The target is a bacterial VRR-NUC domain-containing protein.

Target sequence: MTEGQEQQAIMQWANMFQGKYPELALLHHIPNGGKRDKVTASILKREGVKPGVPDLCLPIPRGGYHGLYLELKAGNNVPTDNQLWWLERLSEQGYWAGWCVGADEAIKTIKKYLEGEK

Starting minibinder sequence: RYYADRIKIIKYKLSGTIEVRVLIRPIDSDDDDGDEKEMVGYTPDRRIVDRYIKELKKKYGDSAIIEEEEVEDDQ

Predicted starting complex, target first:
């Protein structure tokens, strides 16, 4: 599966399970990458799109954290240096900051976060 | 600036999930004040863990204590 397909699977899960986890209504995607024409990319950059920001944000305080930021990976990919910089900065500010390979791992992680597990 | 104090690798036996937890500290902080922060990753593949550790060593150096364990999944 591509990273985009994994992202869609996570959001489909989140939409389906708001009965059990109402907080999932606030789970959202931060689109900071992908292919775009030059005009669109220039506009978004001027509007404040930044490379390396994690793909997902859940702004729900839990387990002593102010919220969760999650970088999604597909295949054999690991966080880049820029993505590690963001994870470090977000952790410094009191957020749960991490990364997962694939939607299944991401869903497990979000569940653990909402349940107060570290 | 931060350094990596500890890298914890935890393999969950039933799911096969591997957790990599990196504990970082400010280089210039007092060790007793509890400024430790965490970055956590989850992957099913040990080769991805090994690749990640290489990237961590590039960023933070080689000083981190690396711990590994296997645990039972809950349920």
């Amino acid at each position: 599966m591509t990273e985009g397909q994994e992202q869609q699977a996570i959001m489909q899960w989140a939409n389906m399970f708001q009965g059990k986890y109402p907080e999932l209504a606030l789970l959202h995607h931060i689109p900071n990458g992908g292919k775009r024409d030059k005009v669109t990319a220039s506009i978004l950059k001027r509007e404040g799109v930044k490379p390396g920001v994690p793909d997902l944000c859940l702004p729900i305080p839990r387990g002593g954290y102010h919220g969760l930021y999650l970088e999604l990976k597909a295949g054999n990919n690991v966080p880049t240096d820029n993505q590690l910089w963001w994870l470090e900065r977000l952790s410094e500010q009191g957020y749960w900051a991490g990364w997962c390979v694939g939607a299944d791992e991401a869903i497990k992680t979000i569940k653990k976060y909402l349940e107060g597990e570290k | 600036r931060y350094y990596a104090d500890r890298i914890k690798i935890i393999k969950y036996k039933l799911s096969g999930t591997i957790e990599v937890r990196v504990l970082i500290r400010p280089i210039d902080s007092d060790d007793d004040d509890g400024d430790e922060k965490e970055m956590v990753g989850y992957t099913p593949d040990r080769r991805i863990v090994d690749r990640y550790i290489k990237e961590l060593k590039k960023k933070y150096g080689d000083s981190a204590i690396i711990e590994e364990e296997e645990v039972e999944d809950d349920q």

All structures and outcomes here come from a structure prediction model rather than from measurement, and real binding may differ.

## Candidate 1

R51Y was strongly disfavored by the calculation relative to the starting design, which remained the reference. R51, on the binder's helix, had lain against target N76 and V78 and hydrogen-bonded to the N76 backbone. With tyrosine, the model could not place the binder reliably. A rigid ring may be a poor substitute for a flexible hydrogen-bond donor beside this target loop.

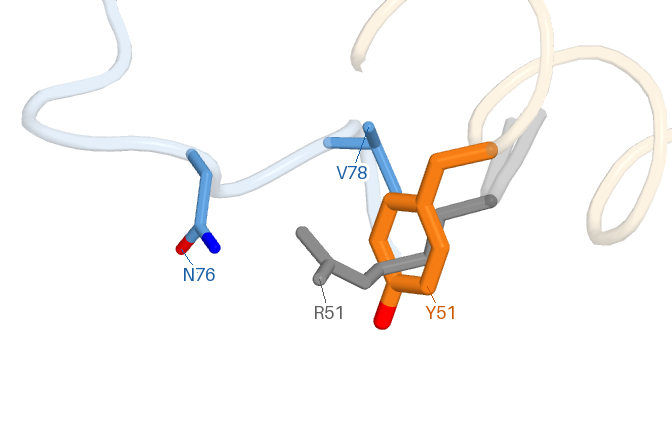
R51Y beside target N76 and V78, with the old side chain in gray, the new one in orange and target residues in blue. In every panel, a dashed line is a polar contact in that particular model; only those that persist from model to model count as bonds in the text.

## Candidate 2

The calculation strongly disfavored Y52L/K59F. On the binder's helix, Y52 had packed against target V78, P79, L84 and W99 and hydrogen-bonded to W99, while K59 had touched L84 and formed a salt bridge with D81. Neither replacement can make those polar interactions. No dependable complex emerged, and either mutation could have been responsible.

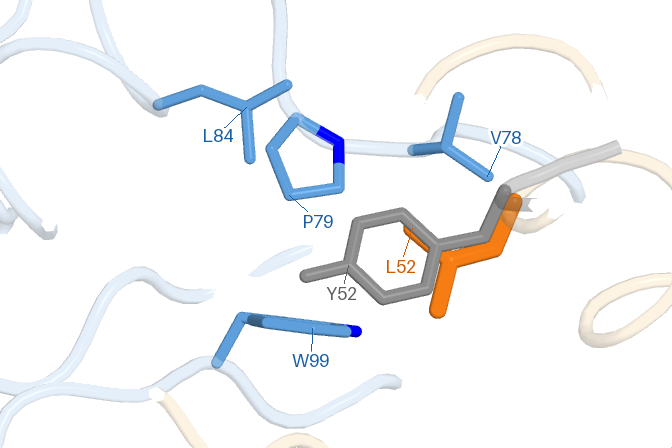
Y52L with target V78, P79, L84 and W99.

## Candidate 3

E55R was favored by the calculation and became the reference. The glutamate, also on the helix, had only grazed target V78, whereas arginine hydrogen-bonded to the backbone of target P79. Its reach and its ability to donate to a carbonyl probably explain the gain, which came despite binder K59 losing its salt bridge to target D81.

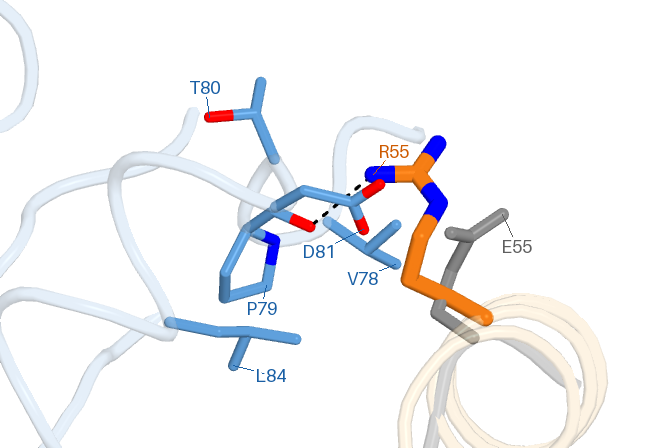
E55R with target V78, P79, T80, D81 and L84.

## Candidate 4

T17V, in the binder's second strand, was disfavored. Threonine had both packed against and hydrogen-bonded to target E105, and valine kept only the packing. Since the two side chains are nearly the same shape, the missing hydroxyl was the likely cause.

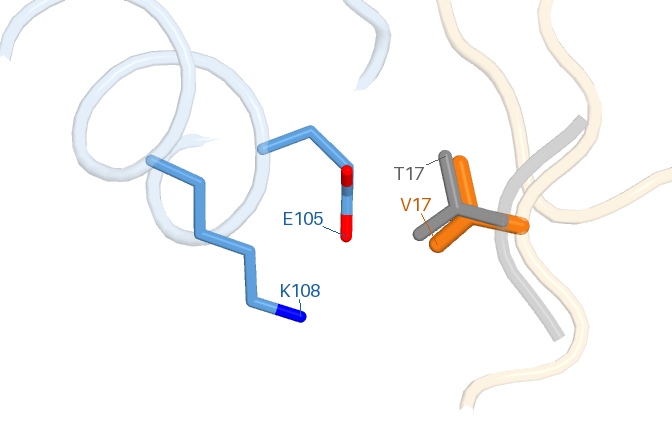
T17V near target E105 and K108.

## Candidate 5

The calculation was indifferent to E72P, and the reference stayed as it was. Neither residue made lasting contact with the target from this loop near the binder's C-terminus.

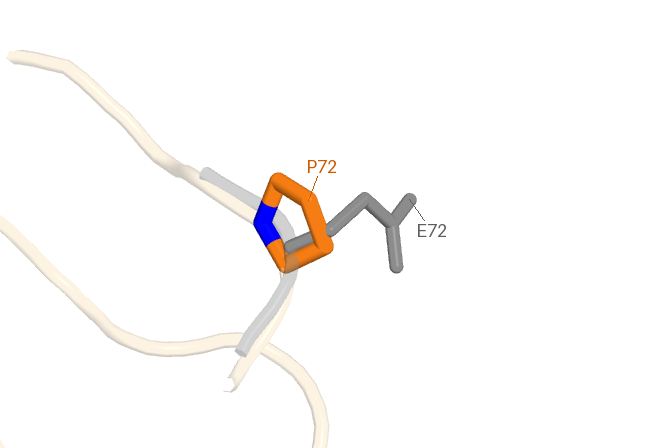
E72P, with no target residue close enough to draw.

## Candidate 6

K59R was favored and joined E55R in the reference. The lysine had been left touching only target L84. Arginine packed against target D81, L84 and W85 and formed salt bridges with D81 and E88. Its broad guanidinium group seems well suited to spanning these acidic residues, enough to outweigh the nearby positive charge of target R89.

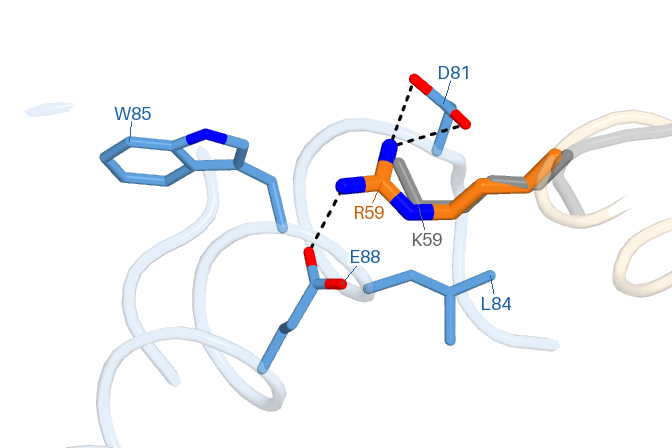
K59R with target D81, L84, W85 and E88.

## Candidate 7

Tried on the updated reference, T17V was again disfavored by the calculation. Valine still rested against target E105 but could not replace threonine's hydrogen bond, and the arginine gained at binder position 59 did not make that loss tolerable.

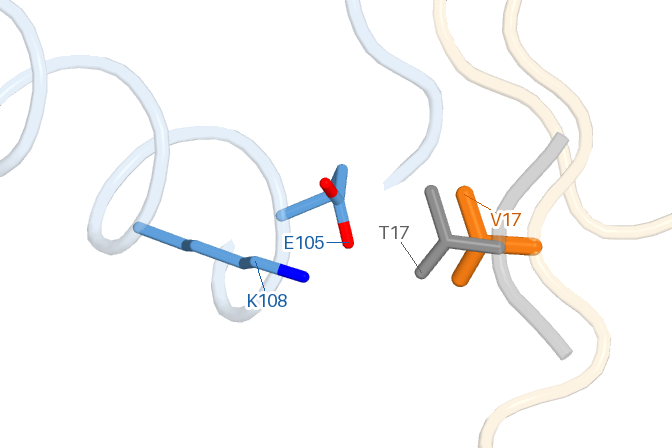
T17V alongside target E105 and K108.

## Candidate 8

M39S/Y42L was heavily disfavored. Both positions lie on the binder's third strand, which paired with a target strand. M39 had packed against target L87 and E88, and the short serine lost those contacts. L42 kept tyrosine's backbone hydrogen bonds to target W99 and V101 and its packing on C100 and T109, but no longer reached W96. Strand pairing alone was apparently insufficient, though the two mutations' effects could not be separated.

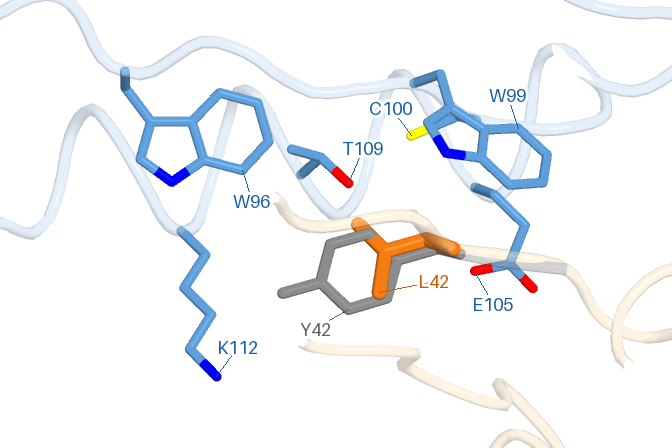
Y42L with target W96, W99, C100, E105, T109 and K112.

## Candidate 9

Y42F/R59S was also strongly disfavored by the calculation. F42 preserved the strand pairing and the contact with target C100, but touched E105 in place of W96 and T109. S59 hydrogen-bonded to target E88, giving up arginine's salt bridges and packing. Losing R59 plausibly cost a good deal, so the result cannot be pinned on the tyrosine hydroxyl.

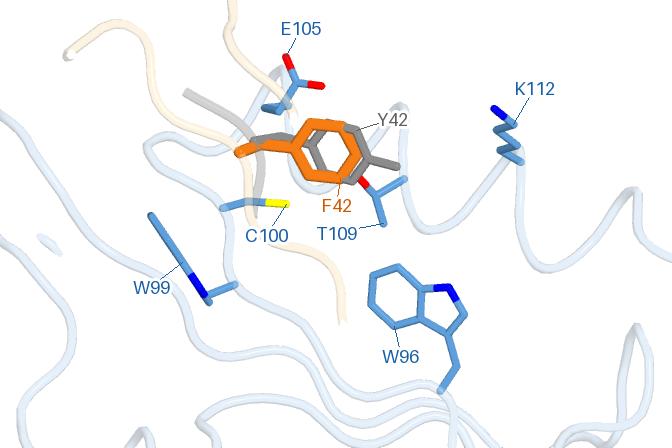
Y42F with target W96, W99, C100, E105, T109 and K112.

## Candidate 10

The calculation disfavored I24E/Y52R by a wide margin. I24, in the binder's second strand, had packed against target E88, so glutamate there risked charge repulsion. Y52R put a charge where the ring had met target V78, P79, L84 and W99. Both are plausible liabilities, but the binder's placement was too uncertain to read new contacts.

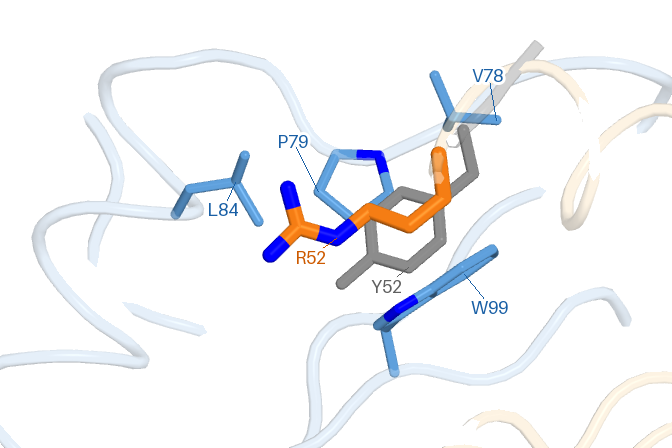
Y52R laid onto the earlier design's pose, with target V78, P79, L84 and W99.

## Candidate 11

I24F/M39N was disfavored. Phenylalanine only brushed target E88, which isoleucine had packed against. N39 stayed against target L87 and hydrogen-bonded to the backbones of L87 and A97, but lost methionine's contact with E88. Binder Y2 also lost its packing on target E88 and its hydrogen bond to E92. The new hydrogen bonds apparently did not make up for a looser fit along this target helix.

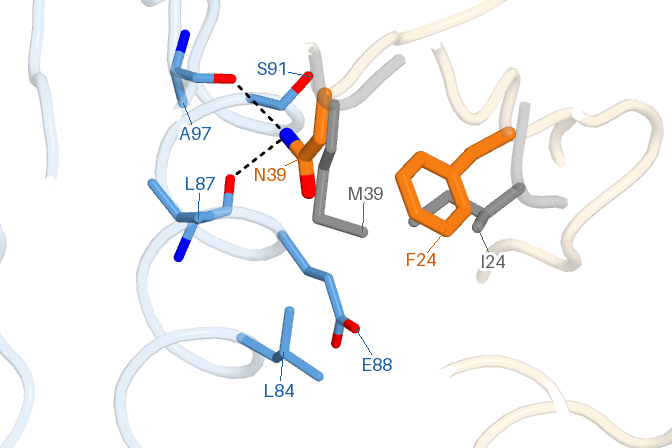
M39N and I24F with target L84, L87, E88, S91 and A97.

## Candidate 12

K37I/D45S/I48Y was favored by the calculation, and all three mutations were carried forward. I37, on the third strand, packed against target S91 and E92 as lysine had. Loop residue 45 lost its marginal contact with target N76. On the helix, I48 had touched target N76, W99 and V101, while Y48 covered G75, N76, V78 and V101 and hydrogen-bonded to the G75 backbone. Binder T43 gained contact with target W99. Tyrosine's longer reach along the target loop is an attractive explanation, but it was not tested alone.

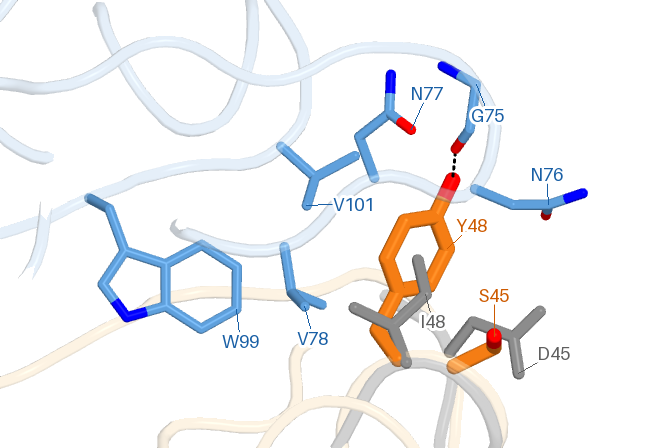
I48Y and D45S with target G75, N76, N77, V78, W99 and V101.

## Candidate 13

L14E made no appreciable difference and was not kept. This binder loop position had no persistent contact with the target as either leucine or glutamate, which may be why it tolerated a new charge.

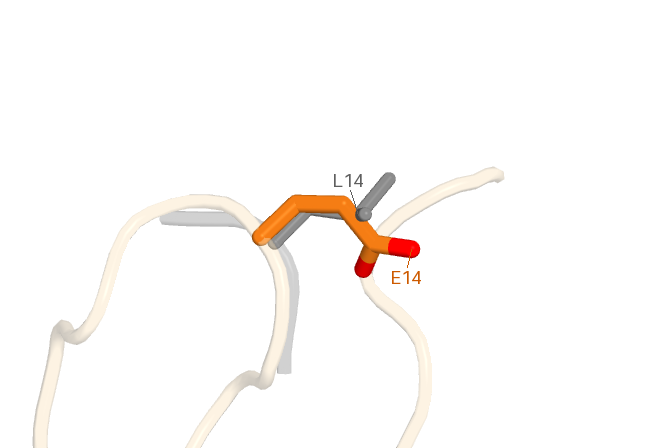
L14E, with no target residue near enough to show.

## Candidate 14

S63G/E72P was disfavored by the calculation. Both positions lie in binder loops that stayed clear of the target, so the contacts offer no explanation. E72P had been neutral on an earlier reference, which casts some suspicion on the added flexibility of glycine.

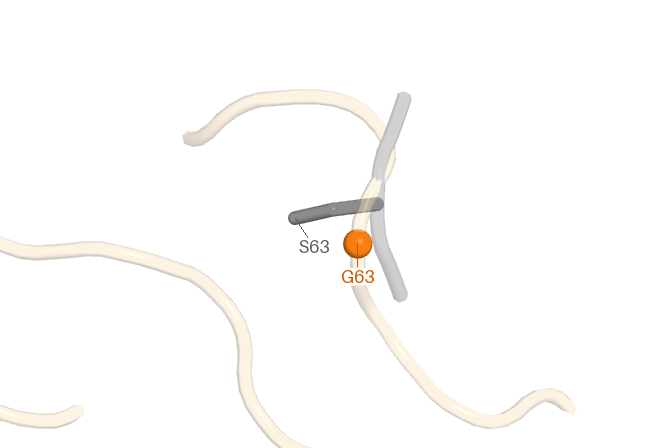
S63G, with no target residue close enough to draw.

## Candidate 15

The calculation disfavored K8R/T17V/E72P. Binder positions 8, in the first strand, and 72 remained away from the target, while V17 again lacked the hydrogen bond to target E105. Elsewhere, binder R59 lost its salt bridge to target D81. Given its earlier results, T17V was the likeliest contributor.

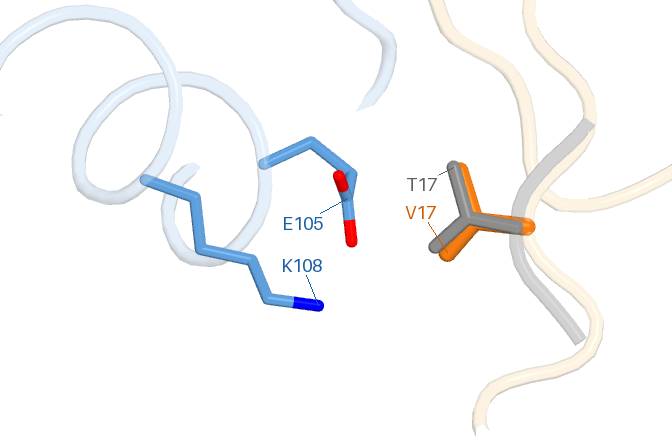
T17V with target E105 and K108.

## Candidate 16

On its own, T17V was disfavored against this reference too. The hydrogen bond to target E105 disappeared as before, while binder Y48 gained one to target N76 and binder T43 lost contact with target V101. The same result across different references supports a real preference of the model for the hydroxyl.

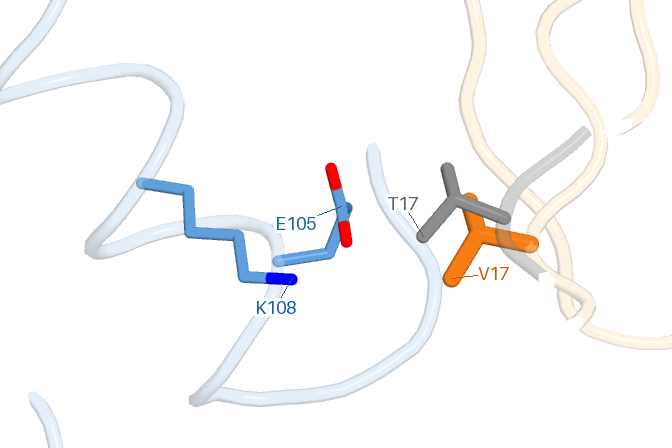
T17V next to target E105 and K108.

## Candidate 17

D5S/P44V was favored by the calculation and became the reference. Position 5, in the binder's first strand, made no sustained target contact before or after. Loop residue P44 had packed against target V101, whereas valine only skimmed E105. Binder Y48 shifted from target G75 to pack against K73 and N77 and hydrogen-bond to the N77 backbone. Removing proline may have let the adjoining helix settle differently, although a contribution from D5S cannot be excluded.

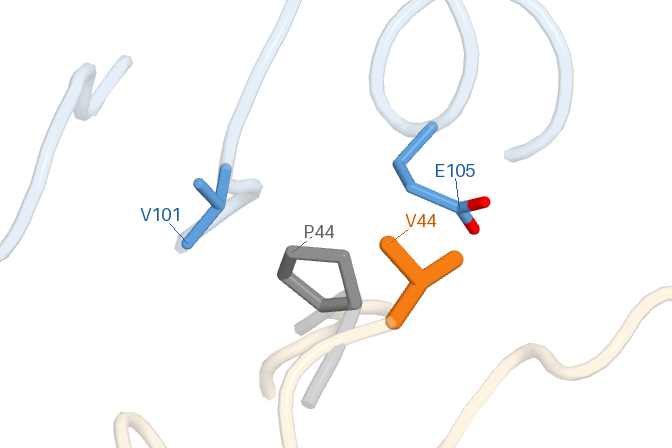
P44V with target V101 and E105.

## Candidate 18

Y2N/E38T/T43L was strongly disfavored. N2, in the first strand, kept tyrosine's hydrogen bond to target E92 and added one to E88, with its packing moving from E92 to E88. On the third strand, position 38 remained only marginally in touch with target S91, and L43 retained threonine's contact with target W99 but not V101. Binder Y48 also lost its hold on target K73 and N77. That disruption may have mattered, but no single mutation could be blamed.

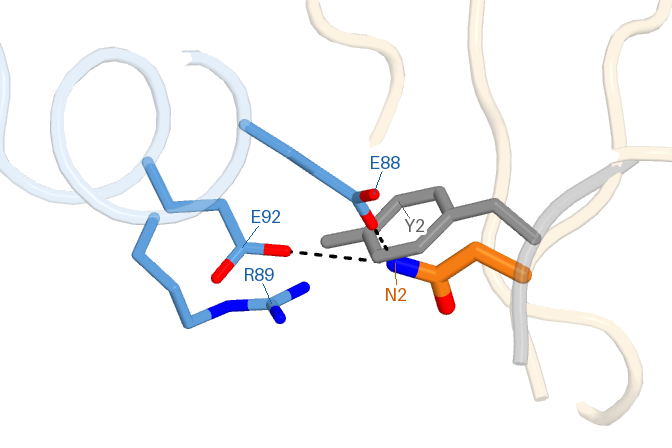
Y2N with target E88, R89 and E92.

## Candidate 19

The calculation strongly disfavored Y2F/Y48D/R55S. F2 packed against target E88 and E92 but lacked tyrosine's hydrogen bond to E92. D48 touched only target N76, giving up the N77 backbone hydrogen bond and the packing on K73, N77, V78, W99 and V101. S55 scarcely reached target P79, whereas arginine had hydrogen-bonded to its backbone and lain against V78 and L84. The shorter helix side chains probably left much of this surface uncovered, though all three mutations may have contributed.

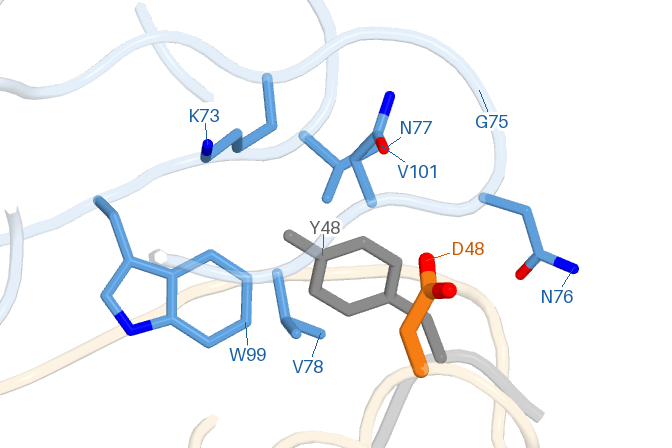
Y48D with target K73, G75, N76, N77, V78, W99 and V101.

## What the target wants

The best design was candidate 17, carrying D5S/K37I/P44V/D45S/I48Y/E55R/K59R. The calculation favored it strongly over the start and predicted its interface with confidence.

Final sequence: RYYASRIKIIKYKLSGTIEVRVLIRPIDSDDDDGDEIEMVGYTVSRRYVDRYIKRLKKRYGDSAIIEEEEVEDDQ

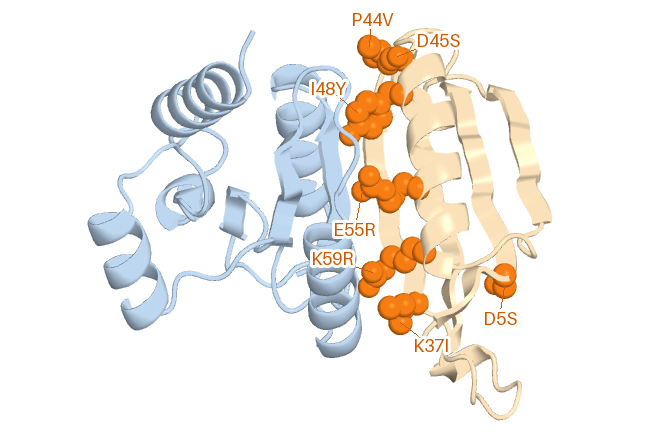
The final complex, with the target in pale blue, the binder in pale orange and side chains that differ from the start as orange spheres.

The predictions favor a binder strand that pairs with target W99 and V101 through the backbones of V40 and Y42. In the best design, its side chains added packing, with M39 on target L87 and E88, Y42 on W96, C100 and T109, and T43 on W99 and V101.

On the binder's helix, they favor large side chains that both pack and hydrogen-bond. Y48 and Y52 covered the target loop around N76 to P79 and neighboring W99, and R51 was preferred to tyrosine beside N76. The clearest single gains were arginine at 55, reaching the target's P79 backbone, and at 59, bridging target D81 and E88. Binder hydroxyls met the target's glutamates, T17 at E105, Y2 at E92 and Y60 at E88, though only T17 was tested alone.

The predictions argue against removing the T17 hydroxyl. Less certainly, because these changes came in combinations, they argue against shortening the side chains at binder positions 39, 48, 55 and 59, replacing Y42 or Y52, or putting an acid at position 24 beside target E88. Extra hydrogen bonds did not rescue candidates that lost packing elsewhere.